Q: The target is a DUF3244 domain-containing protein from Bacteroidota.

Target sequence: MKRTTLICITLILAAFALNAQDQQELVSDCALSIGGRTTYLKDFVIKLPEATSKDNIPVRKENIYLMKKQSYLFTQCNAEDSQGELLIELYDANKIITSSVNKRNGKVYSSVEFSCNKTGLYTIWYTFKDGKKGTGVGIVSLLK

Starting minibinder: QIPPGELFLLLLLERRRNRRRRVRQSTDMIPRVDGDGNLLAEIPAYPATEASAREQLEQFLRAHA

The predicted pose of the binder on its target:
Amino acid sequence: MKRTTLICITLILAAFALNAQDQQELVSDCALSIGGRTTYLKDFVIKLPEATSKDNIPVRKENIYLMKKQSYLFTQCNAEDSQGELLIELYDANKIITSSVNKRNGKVYSSVEFSCNKTGLYTIWYTFKDGKKGTGVGIVSLLK
Amino acid sequence: QIPPGELFLLLLLERRRNRRRRVRQSTDMIPRVDGDGNLLAEIPAYPATEASAREQLEQFLRAHA
């Protein structure tokens, strides 16, 4: 194995280590912004490419099991260099429950509180506004 | 009394305080909805405090232990 090849492999491994630390810092920075009394449940680092057309906006779907008579907080943060703004839609099977976008005025909420009345599997759809390329964090918390 | 993993994360968070924010988010209002999609309330976002940040750090460490 040539020294040039070994040096390249070492640099690639170092880049992976730095990238992992950056993602952990993004998640922790988002988590630290959550006020109130919550129980931390899950986080997701969301990276999506720019949409190739307006009819094909990239989406990341995540399943989560939620319990009736519990309230949940869904928090969305954008990486500082993200081109797009991270959005969510919450689904119960094929039925949309809510969105982080207020359709009346276009306002984007960074958090949505969900009062769960049916125990079951829900799906979170993550997108970036207008199909822009983006990096962000979604955090699911239980409100105490 | 802080475990080594929690000490490492605390050092990262201190380094984070000495930098500009790495994330952006709106913090003005939170919609509260029910399982049928009804808007129950629109409430002010919960303010982050030093106490809530320390609690979130402890919970973050447990979630990633």

A: All structures and binding effects here are computed predictions, not experimental measurements.

Q: What does Arg32→Glu/Glu42→Ile do to the binder? These strand residues form a salt bridge with target Glu113 and a hydrogen bond with target Tyr109, respectively.

A: It is predicted to impair binding severely, leaving no reliable pose. Charge repulsion at position 32 and a lost hydrogen bond at 42 could each contribute.

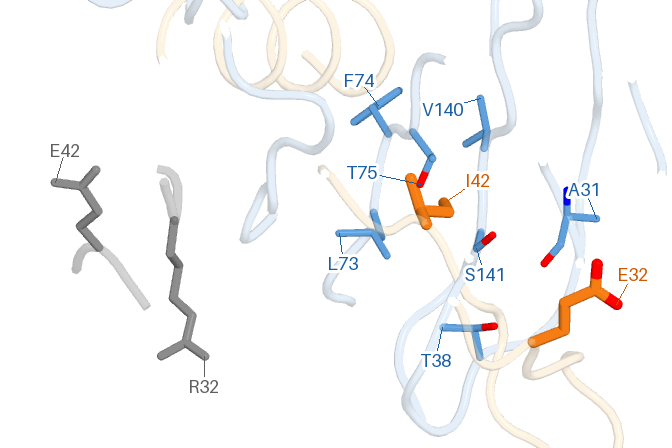
Arg32→Glu/Glu42→Ile overlaid on the earlier pose near target Thr38, Leu73 and Val140, with old side chains gray, new ones orange and target residues blue. These views use one predicted model apiece and draw its polar contacts as dashes; the text goes by what most predictions agree on, which may be fewer bonds.

Q: Binder His64, in the second helix, lies against target Tyr40 and hydrogen-bonds to target Asp43. What about His64→Arg?

A: This mutant ranks lower than the template, the best design so far, and its placement is uncertain. Positive charge apparently cannot replace the ring's fit.

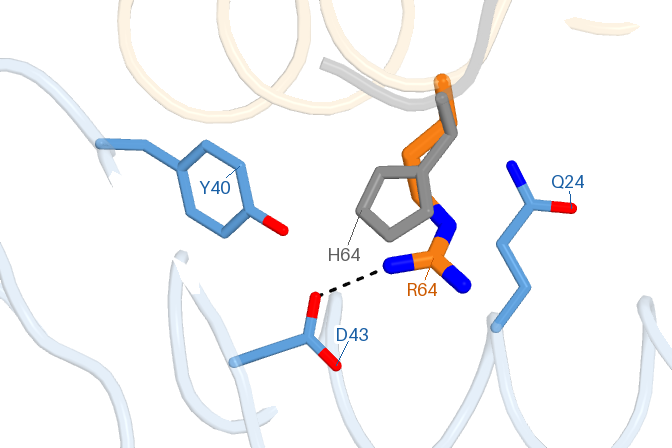
His64→Arg with target Gln24, Tyr40 and Asp43.

Q: And Gln25→Arg, where a loop glutamine hydrogen-bonds to target Ser33 and touches Ser110?

A: The ranking hardly moves. Arginine only grazes target Ser110, suggesting that the lost hydrogen bond matters little.

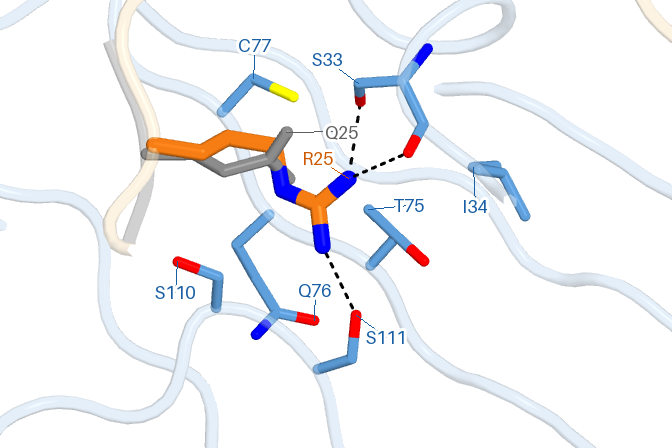
Gln25→Arg near target Ser33, Gln76 and Ser110.

Q: Arg22→Asp changes a loop residue that forms salt bridges with target Asp22 and Glu25, touches Leu26 and bonds to Glu80's backbone. What follows?

A: It is predicted to impair binding. The pose shifts, the aspartate finds no lasting partner, and binder Val23 loses much of its packing. The acidic patch probably repels the new charge.

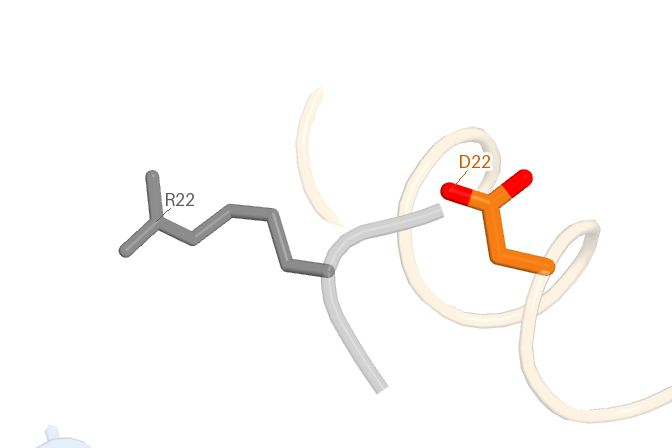
Arg22→Asp, with the old binder overlaid on the new pose.

Q: How does Arg32→Met/Ala48→Gly fare? The arginine pairs with target Glu113, and the loop alanine rests on target Ser33.

A: It ranks far lower, with no dependable pose. Losing the salt bridge is a plausible cause, but glycine may also loosen the loop.

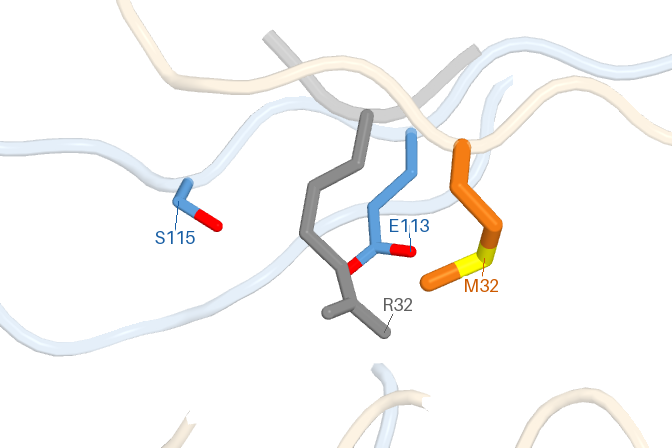
Arg32→Met with target Glu113 and Ser115.

Q: What about Asp28→Trp/Val33→Met? The loop aspartate grazes target Lys107. The strand valine contacts target Thr98 and Phe114, with backbone bonds to Glu113 and Ser115.

A: Predicted binding is greatly impaired, and no clear pose emerges. Either larger side chain might crowd the interface.

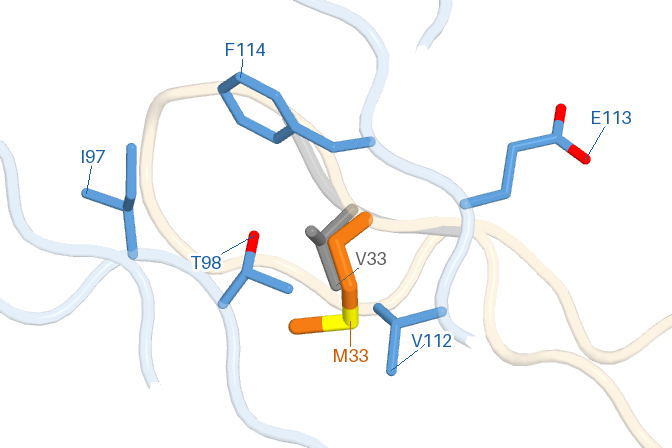
Val33→Met near target Thr98, Val112 and Phe114.

Q: Does His64→Thr alter things, replacing the ring beside target Tyr40 and Asp43?

A: It ranks lower, without a trustworthy pose. Since arginine also falls behind, histidine's particular shape and hydrogen bonding seem to matter.

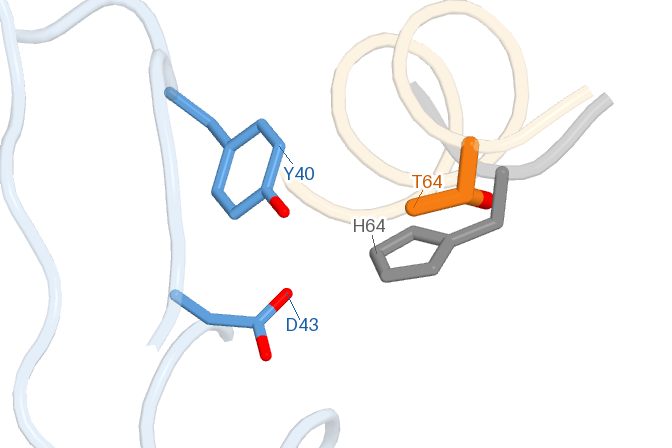
His64→Thr with target Tyr40 and Asp43.

Q: And Val33→Ala, at the strand position facing target Thr98 and Phe114?

A: This is predicted to impair binding. Alanine keeps the backbone bonds and target Thr98 but misses Phe114, so it probably underfills the site.

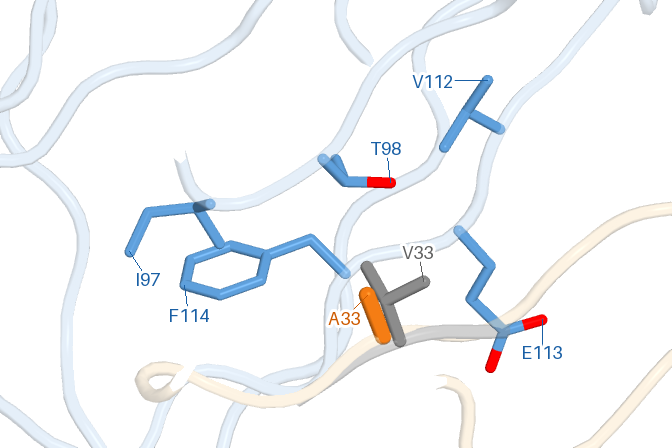
Val33→Ala near target Thr98 and Phe114.

Q: Binder Ala53, in the second helix, just brushes target Leu32. What comes of Ala53→Glu?

A: It is predicted to improve binding greatly and becomes the template. Glutamate and binder Arg16 both pack against target Leu32, and binder Arg19 pairs with target Asp29, though some contacts elsewhere fade. The longer side chain may cover the leucine while its charge steadies the binder's arginines.

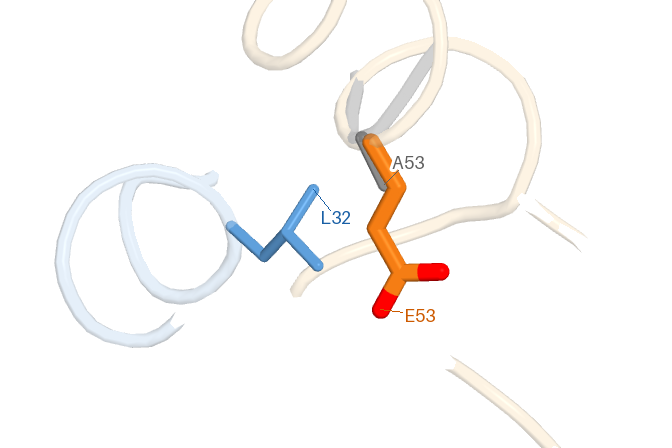
Ala53→Glu with target Leu32.

Q: What about Ile2→Phe/Thr27→Asn, both in loops? The isoleucine has no regular target contact, while the threonine touches target Tyr109 and Ser110.

A: The mutant ranks lower than the new template. Phenylalanine stays off the target, and asparagine keeps only Tyr109. That lost packing may matter, but neither substitution appears alone.

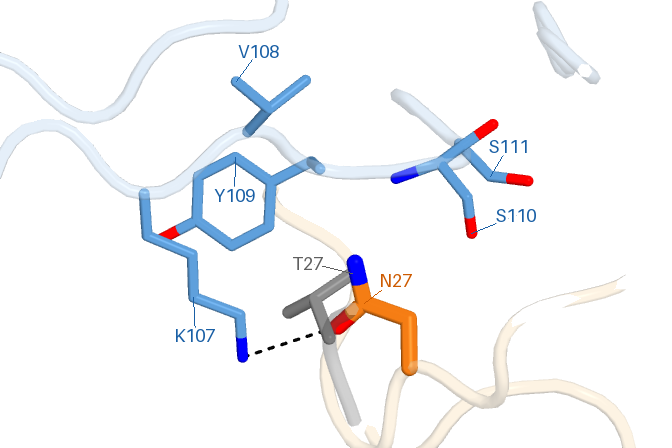
Thr27→Asn near target Tyr109 and Ser110.

Q: How does Gly37→Asn do, in a loop that skims target Ile97?

A: It is predicted to impair binding. Asparagine adds a backbone bond to target Ile97 and packs there and on Thr98, but binder Gly35 loses its backbone bond to target Ser115. The loop may need glycine's flexibility.

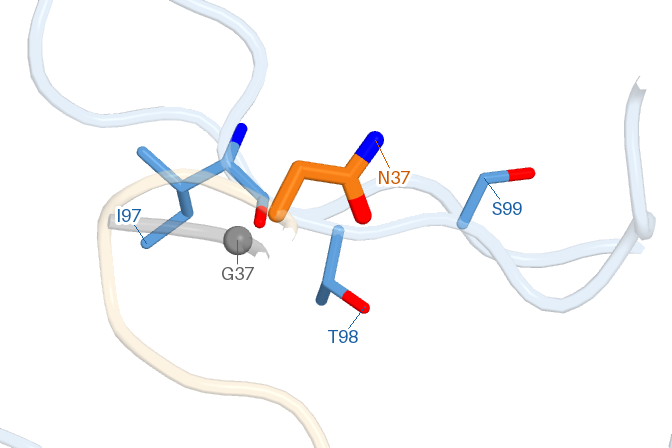
Gly37→Asn with target Ile97, Thr98 and Ser99.

Q: Loop Arg21 and helical Glu53 of the binder both lean on target Leu32. What happens with Arg21→Phe/Glu53→Leu?

A: The ranking drops sharply. Leucine keeps that contact, phenylalanine merely grazes target Asp29, and binder Arg24 loses hydrogen bonds to target Asn78 and Ser82. The charges may organize this region, though their roles cannot be separated.

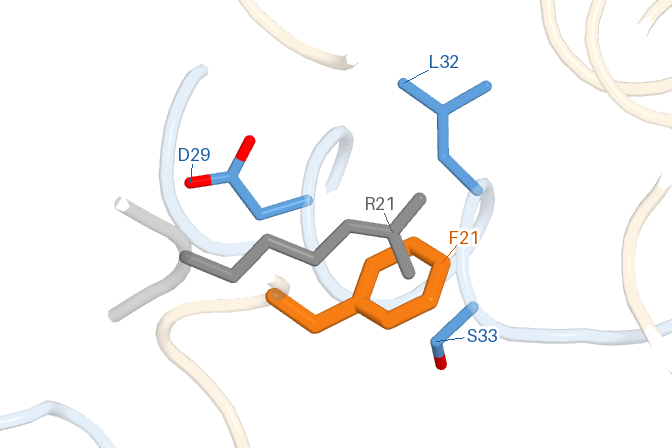
Arg21→Phe near target Asp29, Leu32 and Ser33, with the old binder overlaid on the new pose.

Q: And Asp34→Ser, at a loop position lightly touching target Ile97, Phe114 and Ser115?

A: Predicted binding is essentially unchanged. Serine makes the same faint contacts, so the charge looks dispensable.

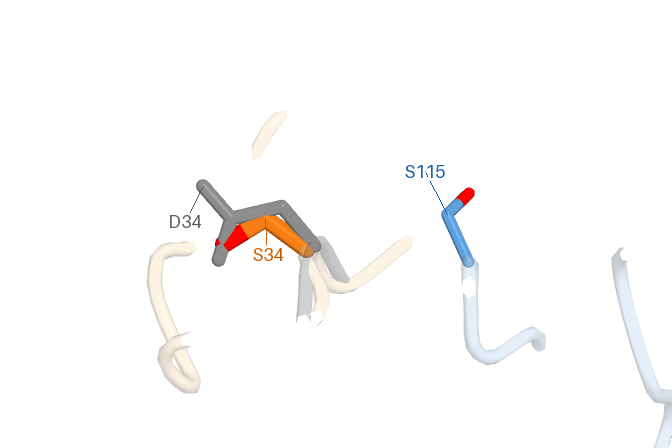
Asp34→Ser with target Ser115.

Q: What does Pro31→Ala/Ala63→Leu do? The strand proline contacts target Tyr109 and Val112 and bonds to Glu113's backbone; the helical alanine meets target Tyr40.

A: It ranks higher and becomes the template. Binder Ala31 gives up target Val112 but adds a backbone bond to Ser111, and binder Met29 gains one to target Ser110. Leucine stays on target Tyr40. Unlike proline, alanine has a backbone NH, which probably extends the strand pairing, although leucine may contribute too.

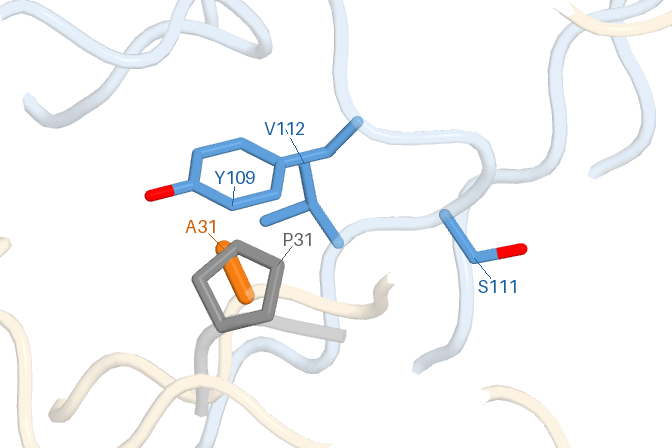
Pro31→Ala with target Tyr109, Ser111 and Val112.

Q: Binder Leu61, in the second helix, has no persistent target contact. What about Leu61→Phe?

A: It ranks level with the template. The ring scarcely reaches target Gln24, probably too peripheral a contact to help.

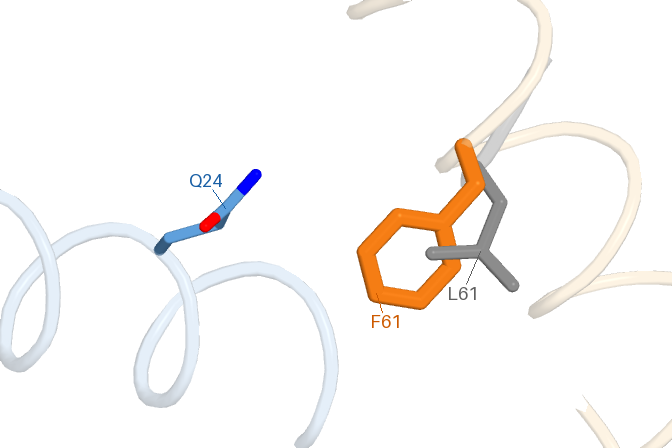
Leu61→Phe with target Gln24.

Q: And Ala48→Val, in the loop that brushes target Leu32, Ser33 and Gly35?

A: There is little predicted change. Valine settles against target Ser33 while other contacts come and go, so the extra bulk seems merely tolerated.

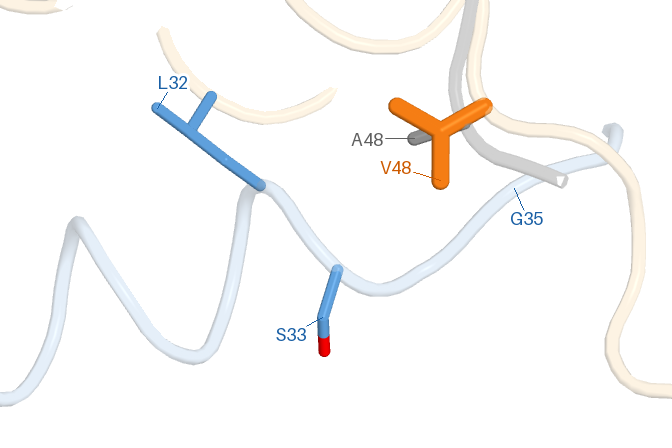
Ala48→Val with target Leu32, Ser33 and Gly35.

Q: How about Val33→Asn, where valine packs against target Thr98 and Phe114 within the strand pairing?

A: It is predicted to impair binding substantially. Asparagine hardly meets target Thr98, and the position's backbone bonds disappear. Together with the alanine result, this suggests a need for valine's branched, nonpolar, strand-favoring shape.

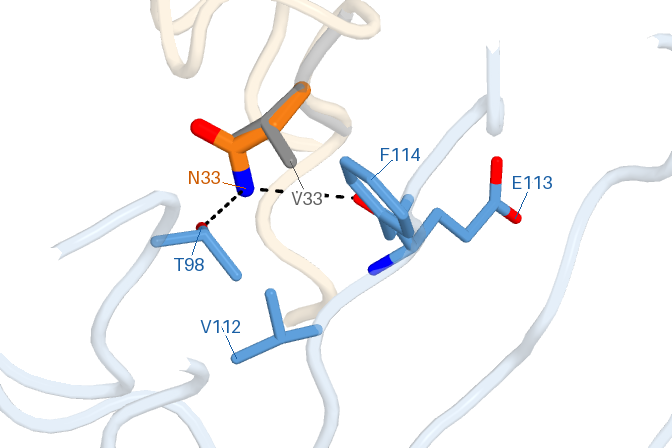
Val33→Asn near target Thr98, Glu113 and Phe114.

Q: What of Gln56→Asn/Leu61→Phe in the second helix? The glutamine contacts target Ala31 and Ile34 and hydrogen-bonds to Thr38; the leucine has no regular partner.

A: The two designs rank about equally, so the template stays. Asparagine bonds to the backbone of target Ala31 and Ile34, perhaps offsetting the loss of Thr38, while phenylalanine makes no lasting contact.

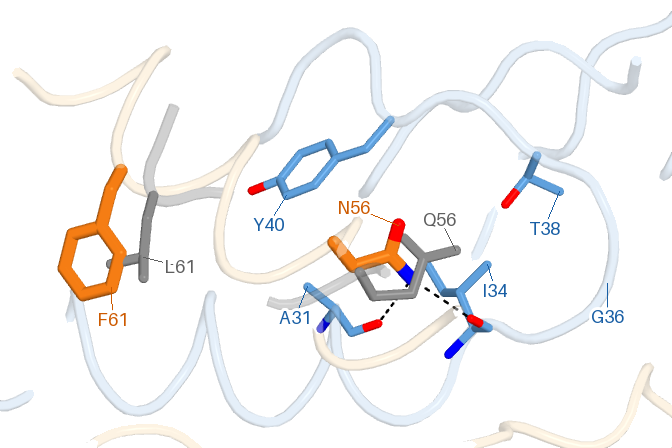
Gln56→Asn/Leu61→Phe near target Ala31, Ile34 and Thr38.

Q: Which design is best overall?

A: The one carrying Pro31→Ala/Ala53→Glu/Ala63→Leu, which ranks far above the start and has a confidently predicted interface.

Final sequence: QIPPGELFLLLLLERRRNRRRRVRQSTDMIARVDGDGNLLAEIPAYPATEASEREQLEQFLRLHA

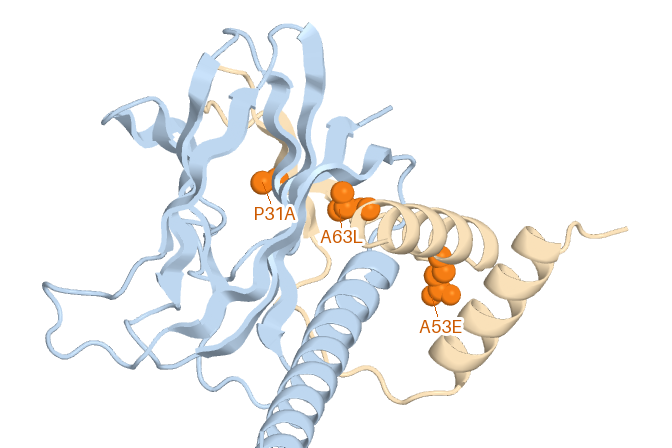
The final complex, with the target pale blue, the binder pale orange and side chains that differ from the start as orange spheres.

Q: What does this target want from a binder?

A: The predictions favor a strand, binder residues 29 to 33, paired with the backbone along target Ser110 to Ser115. Within it they favor valine at 33 and, less certainly because the substitutions come in pairs, alanine at 31 and arginine at 32 facing target Glu113.

They also favor binder arginines at 16, 19 and 22 against the target's acidic helix, which carries Asp22, Glu25 and Asp29. On the binder's second helix, Glu53 beside target Leu32 gives the largest predicted gain, while Phe60 and Leu63 cover target Tyr40 and His64 bonds to target Asp43. Binder positions 25, 34, 48, 56 and 61 accept some variation without benefit.

The predictions argue against aspartate at binder position 22, a smaller or polar residue at 33, asparagine for Gly37, arginine or threonine for His64, and making 21 and 53 hydrophobic together.